The starting design is an 87-residue helical minibinder set against a YtzH-like protein from Bacillaceae. Every structure and effect described here is computed by a model, not measured.

Target sequence: MTMNYHHQLQLLTDILKNQQDENYGTHDEYEQVEHLISNLLENNDVPDSIKSALMNVEQFAYAHNKDGNQGNFSPDELQKWITDIQQAEMDNKHY

Starting binder sequence: SNYLLEAKDILVSLGSEEGIDIANVSLELAEENNLSPSIILRYMIRQLEEVMKEKGATKESLKALKELKVLFEEARPEEVAAKRAAH

The two are predicted to dock like this:
């Protein structure tokens, strides 16, 4: 069931960037973000630094899934989490 | 769903190793993470765009990209499509 987690990280950041660009996310999208993060957190190959960033995004997704898409979120915090995930992915790429 | 199968056919018809790889990875992601078609279609689009940036666009890849974008817009939930139009 485990796949190369780098593809899952790329997908996650794509979803978050789209939500940031549209300033809107659906309940389905937040649920799928939660599922994706859960799979990543269970994967022992994922570094702790990435898991820390994922936990922040999980909190964000959970809040918006529970309260709908119009809950308050900070664009700066979302951008920081996206940057942290992308930076960690770059640091962990194999040659 | 029919959207992902259509997208697979589009990517495979490119006849490139990269197109087949994008299709296989994307379908595995969708199945393992229970993802909706619209999310996976957007991922496919971005992956194809990256290949085109690295290896150069061809008439075939430009056509495939256009077709994937049409499928993406068709697969979007009606709620999201209405919000985007109001943007």
């Amino acid at each position: 069931m485990t796949m190369n987690y780098h593809h899952q990280l790329q997908l996650l950041t794509d979803i978050l960037k789209n939500q940031q660009d549209e300033n809107y996310g659906t309940h389905d999208e937040y649920e799928q973000v939660e599922h994706l993060i859960s799979n990543l957190l269970e994967n022992n190959d994922v570094p702790d630094s990435i898991k820390s960033a994922l936990m922040n995004v999980e909190q964000f997704a959970y809040a918006h899934n529970k309260d709908g898409n119009q809950g308050n979120f900070s664009p700066d915090e979302l951008q920081k989490w996206i940057t942290d995930i992308q930076q960690a992915e770059m640091d962990n790429k194999h040659y | 769903s029919n959207y992902l199968l259509e997208a697979k056919d589009i990517l495979v018809s490119l006849g490139s190793e990269e197109g087949i790889d994008i299709a296989n990875v994307s379908l595995e992601l969708a199945e393992e993470n229970n993802l909706s078609p619209s999310i996976i279609l957007r991922y496919m689009i971005r992956q194809l765009e990256e290949v085109m940036k690295e290896k150069g666009a061809t008439k075939e890849s430009l056509k495939a990209l256009k077709e994937l974008k049409v499928l993406f817009e068709e697969a979007r939930p009606e709620e999201v499509a209405a919000k985007r139009a109001a943007h």

The binder's helix 2 and the following loop lie against target Met3, His7, Gln8, Leu11, Gln32 and Leu36. Helix 3 covers target Leu11 and Ile15 and pairs arginines with target Asp14, while helix 4 reaches target Glu22 and the loop carrying Tyr24 and Thr26. Each mutant is made from the incumbent, the best design so far, and its changes carry forward only if it improves on that design.

## Leu29Arg and Leu35Pro

Binder Leu29, in helix 2, rests against target Met3, His7 and Gln8, and loop residue Leu35 covers target Leu11 and Gln32. The mutant is predicted to bind worse. The model cannot place it reliably. A charge in a packed site or a proline that constrains the loop could each be responsible.

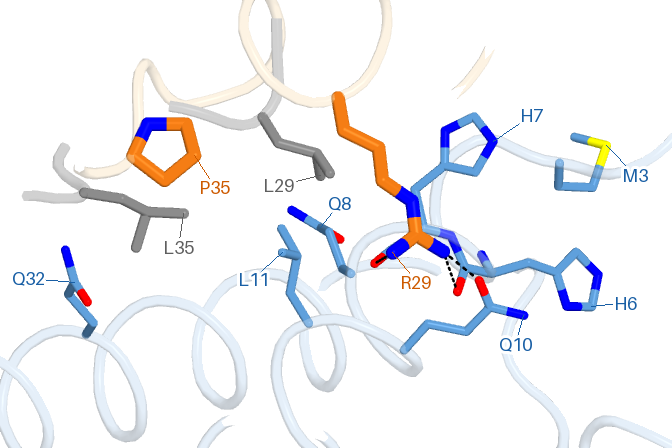
Binder Leu29Arg and Leu35Pro near target His7, Leu11 and Gln32, with old side chains gray, new ones orange and target residues blue. These views use one predicted model apiece and draw its polar contacts as dashes; some don't hold up in repeat predictions, and the text doesn't count them.

## Asn33Gln and Tyr43Leu

In helix 2, binder Asn33 hydrogen-bonds to target Gln8 and Asn39 and touches Leu36. In helix 3, Tyr43 lies on target Gln10 and Leu11. Predicted affinity decreases, and no dependable complex emerges. Losing the aromatic ring is the bigger chemical change, but its effect is not isolated.

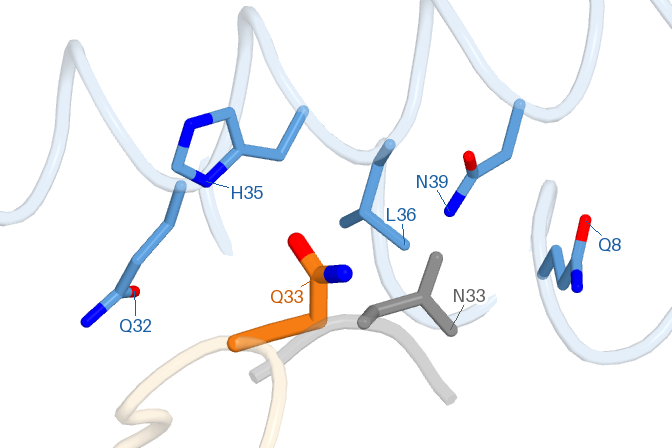
Binder Asn33Gln beside target Gln8, Leu36 and Asn39.

## Arg46Val

Binder Arg46, in helix 3, forms a salt bridge with target Asp14. The change is predicted to be tolerated. Valine still touches that aspartate, and binder Pro77 gains contact with target Thr26. The bridge seems dispensable, perhaps because binder Arg42 also pairs with target Asp14.

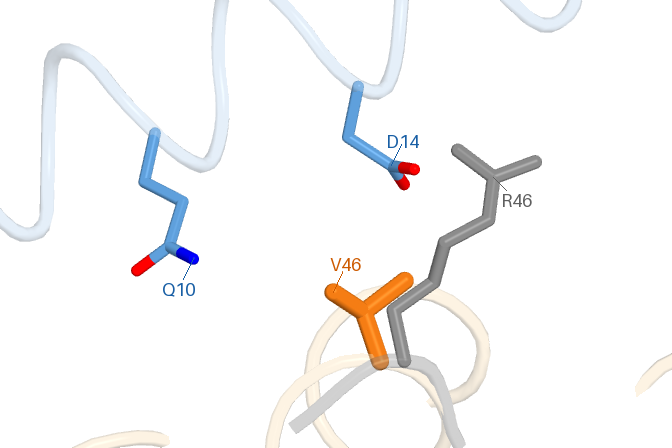
Binder Arg46Val with target Gln10 and Asp14.

## Leu29Phe and Asn33Met

Both positions meet target Gln8, binder Leu29 through packing and Asn33 through a hydrogen bond. Predicted affinity stays about level. Phe29 contacts target His7, Gln8 and Leu11, while Met33 lies against target Gln8, Leu36 and Asn39 and makes a backbone hydrogen bond with His35. Added packing may offset the lost side-chain hydrogen bonds.

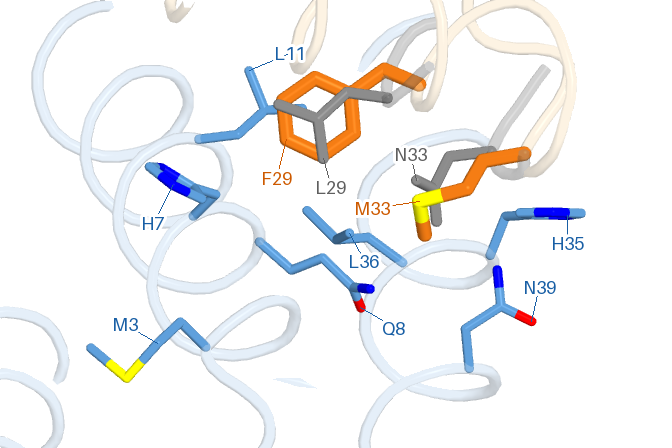
Binder Leu29Phe and Asn33Met among target His7, Gln8, Leu11 and Leu36.

## Arg84Lys

On helix 4, binder Arg84 pairs with target Glu22. By the model, the mutant is about as likely to bind as the incumbent. Lysine finds no lasting partner, while binder Arg46 gains a salt bridge to target Asp21. Keeping a charge does not guarantee keeping its interaction.

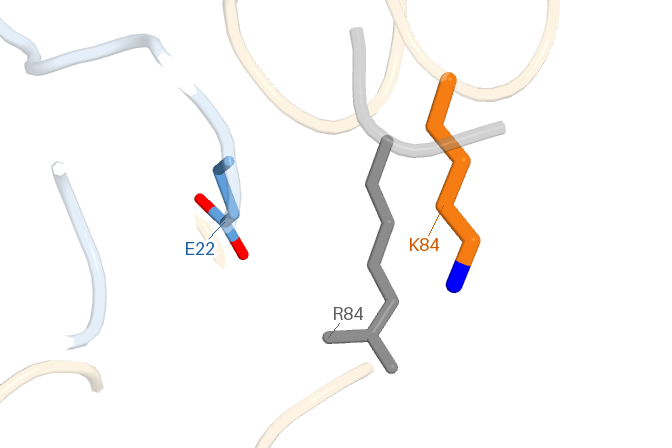
Binder Arg84Lys and target Glu22.

## Val25Gly and Arg42Glu

Binder Val25, in helix 2, touches target His7, and Arg42, in helix 3, bridges to target Asp14 and leans on Asn18. The pair is predicted to be damaging, leaving no trustworthy placement. Glutamate might be repelled by the aspartate, while glycine removes packing and tends to destabilize helices.

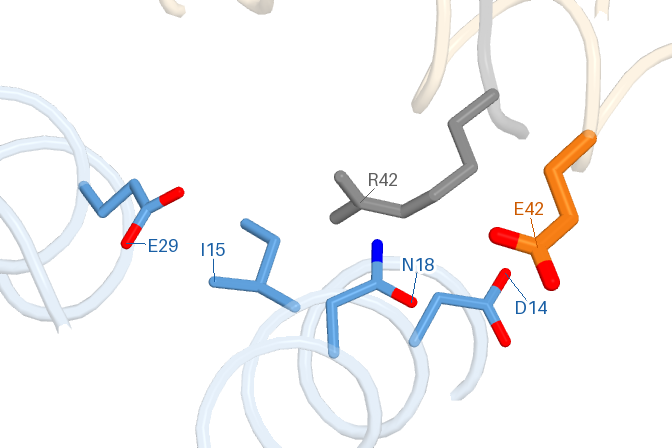
Binder Arg42Glu near target Asp14, Asn18 and Glu29.

## Leu29Tyr and Arg42Tyr

Tyrosines replace binder Leu29, beside target His7 and Gln8, and binder Arg42, a partner of target Asp14. The model finds this mutant less likely to bind. Its position is uncertain. Since an aromatic ring at 29 is accepted in another mutant, suspicion leans toward the lost arginine.

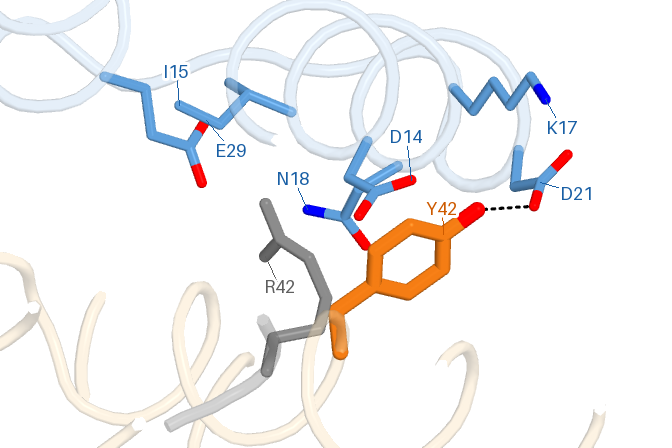
Binder Arg42Tyr with target Asp14, Lys17, Asn18 and Asp21.

## Leu35Phe and Glu79Asp

Binder Leu35 sits on target Leu11 and Gln32, whereas Glu79, in helix 4, only grazes target Tyr24. These changes are predicted to be tolerated. Phe35 additionally reaches target Leu36, and Asp79 stays peripheral. Binder Ser36 and Ile39 give up contacts with target Gln32, so the larger ring may gain packing at its neighbors' expense.

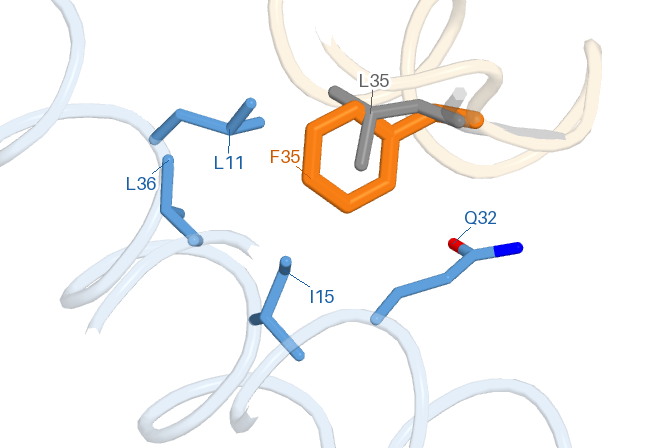
Binder Leu35Phe amid target Leu11, Ile15, Gln32 and Leu36.

## Asn34Tyr and Ile39His

Binder loop residue Asn34 brushes target Gln32, and Ile39, in helix 3, fits against target Ile15, Glu29 and Gln32. Predicted affinity falls, with no reliable structure to inspect. Polar histidine may suit the nonpolar target Ile15 poorly, or tyrosine may disturb the loop.

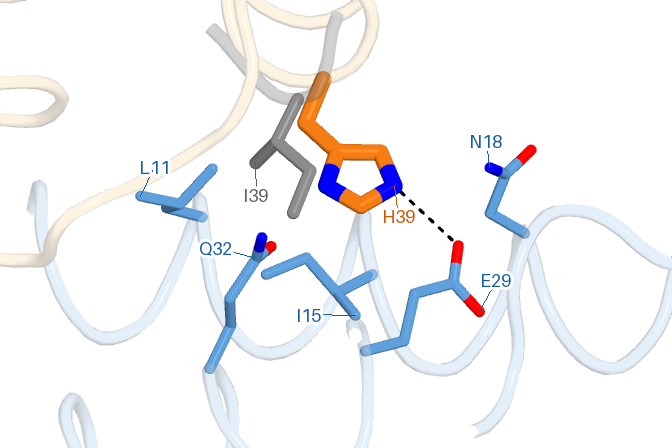
Binder Ile39His near target Ile15, Glu29 and Gln32.

## Lys83Asp

Binder Lys83, in helix 4, lies against target Tyr24. The mutant is predicted to bind far better and becomes the incumbent. Asp83 hydrogen-bonds to target Tyr24 and to both the side chain and backbone of His27, and it touches Thr26. A short hydrogen-bond acceptor appears to suit this loop better than a long, flexible lysine.

The whole binder also shifts. Its Arg42 gains hydrogen bonds to target Asn18 and the Asp14 backbone, plus a salt bridge to Asp21, while some contacts around helix 2 lapse. Part of the benefit may therefore arise away from the changed residue.

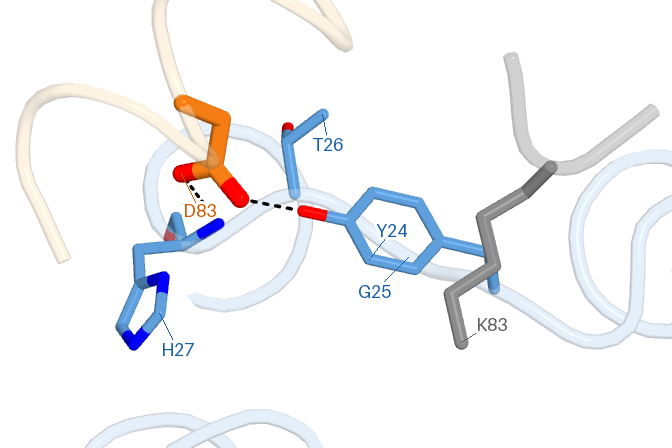
Binder Lys83Asp with target Tyr24, Thr26 and His27, the old binder overlaid on the new pose.

## Arg76Ile and Arg84Ile

In helix 4, binder Arg76 now bridges target Glu22 and Glu29, and Arg84 rests on target Tyr24. Predicted affinity decreases sharply, and the model settles on no clear arrangement. Isoleucine cannot pair with the glutamates, which makes the loss of Arg76 a plausible cause, though position 84 may contribute.

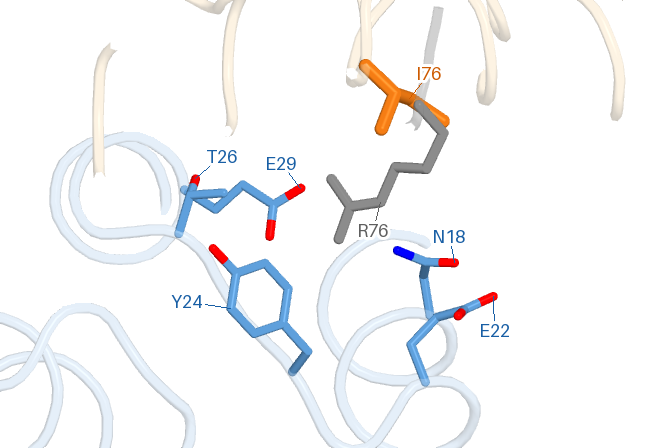
Binder Arg76Ile near target Glu22, Tyr24 and Glu29.

## Leu29Ser

In the incumbent, binder Leu29 packs only against target His7. Serine is predicted to be tolerated. It just skims target Met3 and Leu11, and binder Asn33 recovers its hydrogen bond to target Asn39. A large side chain at 29 seems unnecessary in this arrangement.

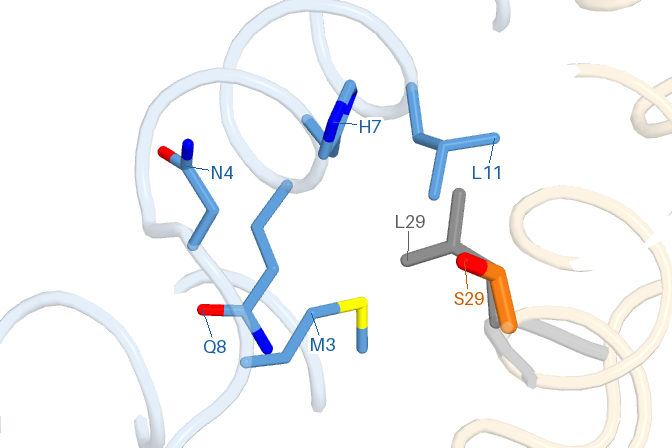
Binder Leu29Ser beside target Met3, His7 and Leu11.

## Asn33Phe and Ile39Met

Binder Asn33 now touches target His35 and Leu36, while Ile39 meets target Ile15 and Glu29. Together the changes are predicted to be advantageous, and both carry forward. Phe33 spreads across target Gln8, His35, Leu36 and Asn39, with a backbone hydrogen bond to Gln32. Met39 keeps the isoleucine's partners and adds target Asp28 and Gln32. Broader packing probably helps, but the credit cannot be divided.

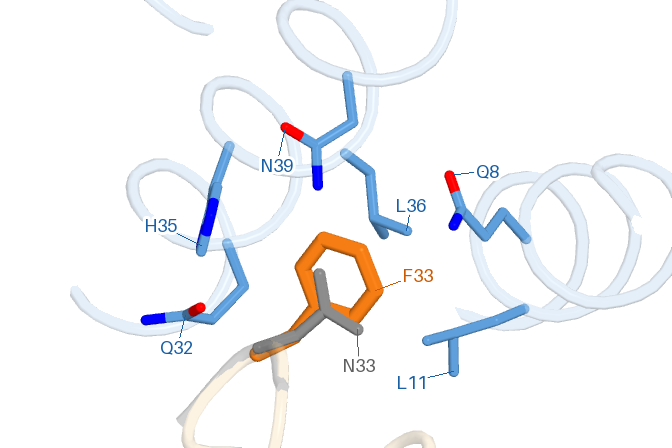
Binder Asn33Phe among target Gln8, His35, Leu36 and Asn39.

## Met39Pro and Arg46His

Binder Met39 spans target Ile15, Asp28, Glu29 and Gln32, and Arg46 pairs with target Asp14 close to the positive Lys17. Predicted affinity is essentially unchanged. Pro39 retains only target Ile15, His46 hydrogen-bonds to target Gln10, and binder Ser36 regains hydrogen bonds with target Gln32. These gains may compensate, and proline is often accommodated near the start of a helix.

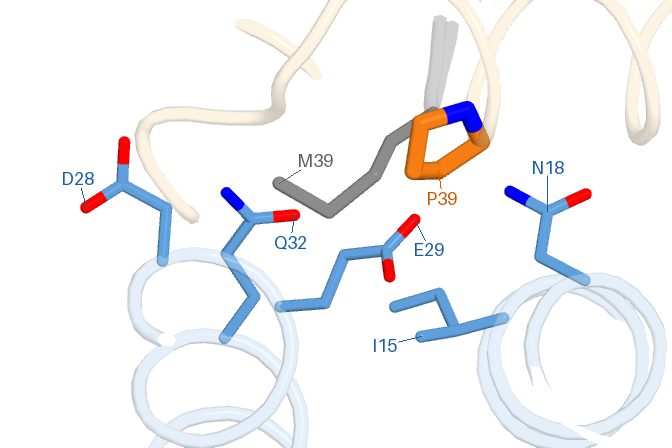
Binder Met39Pro with target Ile15, Asp28, Glu29 and Gln32.

## Ser38Arg and His87Thr

Binder Ser38, in helix 3, scarcely reaches target Glu29, while the terminal His87 packs and hydrogen-bonds with target His27. The mutant is predicted to bind much worse. Arg38 gains a salt bridge to target Glu22, but binder Arg76 loses its packing there, and Thr87 holds no consistent contact. Crowding around the glutamate or release of the binder's tail could outweigh the new bridge.

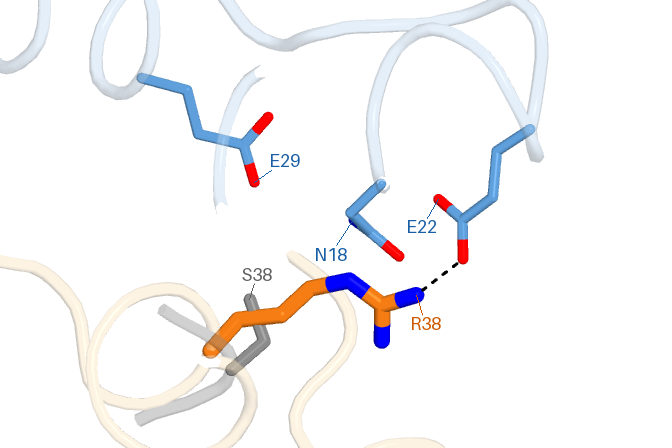
Binder Ser38Arg near target Asn18, Glu22 and Glu29.

## Phe33Tyr and Leu35Ile

Binder Phe33 covers target Gln8, His35, Leu36 and Asn39, and Leu35 contacts target Leu11 and Gln32. Predicted affinity increases, making this mutant the incumbent. Tyr33 keeps the ring's packing and adds hydrogen bonds to target Gln8 and Asn39, while Ile35 keeps the leucine's partners. A hydroxyl meeting those amides is an attractive explanation, although isoleucine may also help seat the loop.

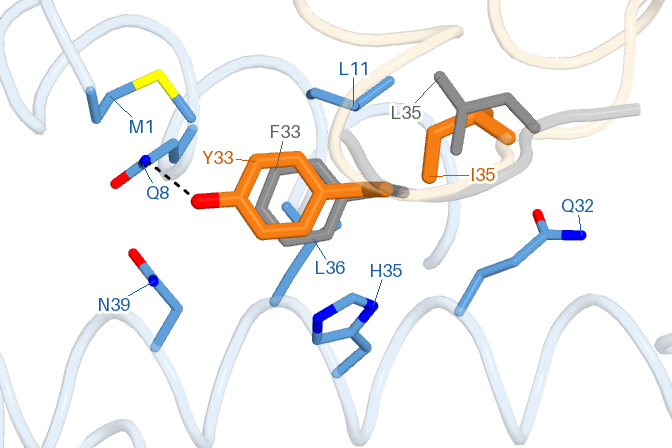
Binder Phe33Tyr and Leu35Ile with target Gln8, Leu11, Gln32 and Asn39.

## Arg46Lys and Asp83His

Binder Arg46 touches target Gln10 and bridges to Asp14, while binder Asp83 hydrogen-bonds to target Tyr24 and His27. The mutant is predicted to bind about equally well. Lys46 touches target Asp14 without the bridge. His83 lies on target Tyr24 and hydrogen-bonds to the backbone of Glu22 and Asn23, suggesting that hydrogen bonding matters more at 83 than negative charge.

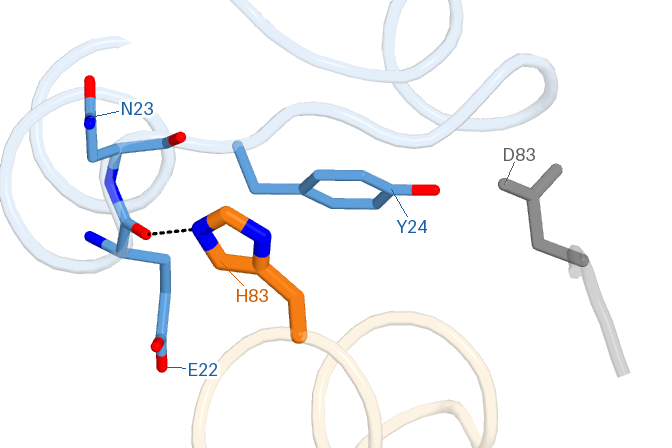
Binder Asp83His with target Glu22, Asn23 and Tyr24, the old binder overlaid on the new pose.

## Asn34Phe and Arg76His

Binder Asn34 makes a backbone hydrogen bond with target Gln32, and Arg76 pairs with target Glu22 and Glu29. The combination is predicted to be severely damaging. Both new residues make only glancing contact, and binder Tyr33 loses its hydrogen bond to target Asn39. The missing salt bridges are a likely cause, but the altered loop could matter too.

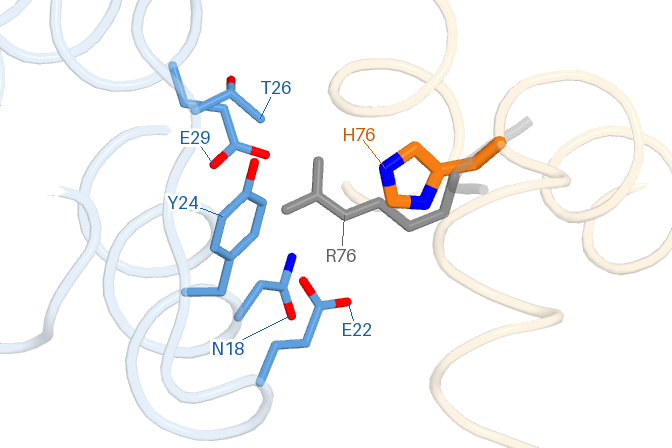
Binder Arg76His near target Glu22, Tyr24 and Glu29.

## The final design and what the target favors

The best design carries Asn33Tyr, Leu35Ile, Ile39Met and Lys83Asp, and is predicted to bind far better than the start, in a confidently modelled complex.

Final binder sequence: SNYLLEAKDILVSLGSEEGIDIANVSLELAEEYNISPSMILRYMIRQLEEVMKEKGATKESLKALKELKVLFEEARPEEVAADRAAH

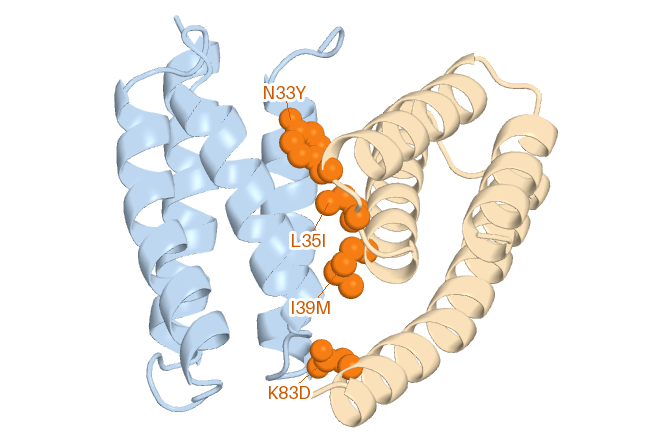
The final complex, with the target pale blue, the binder pale orange and side chains that differ from the start as orange spheres.

The predictions most clearly favor a compact hydrogen-bonding residue at binder position 83, facing the target's Tyr24 loop. Aspartate gives a large predicted gain over lysine, and histidine appears workable. From paired changes, they also favor an aromatic ring at 33, preferably tyrosine, to reach target Gln8 and Asn39, and nonpolar side chains at 35 and 39 over target Leu11 and Ile15.

The target's acidic Asp14, Asp21, Glu22 and Glu29 appear best served by arginines at binder positions 42 and 76, although neither is replaced alone. Binder positions 29 and 46 are more forgiving. With the same caution about paired changes, the predictions argue against aromatics at binder position 34, proline at 35, arginine at 38 and histidine at 39, and for keeping binder Val25, Tyr43 and His87.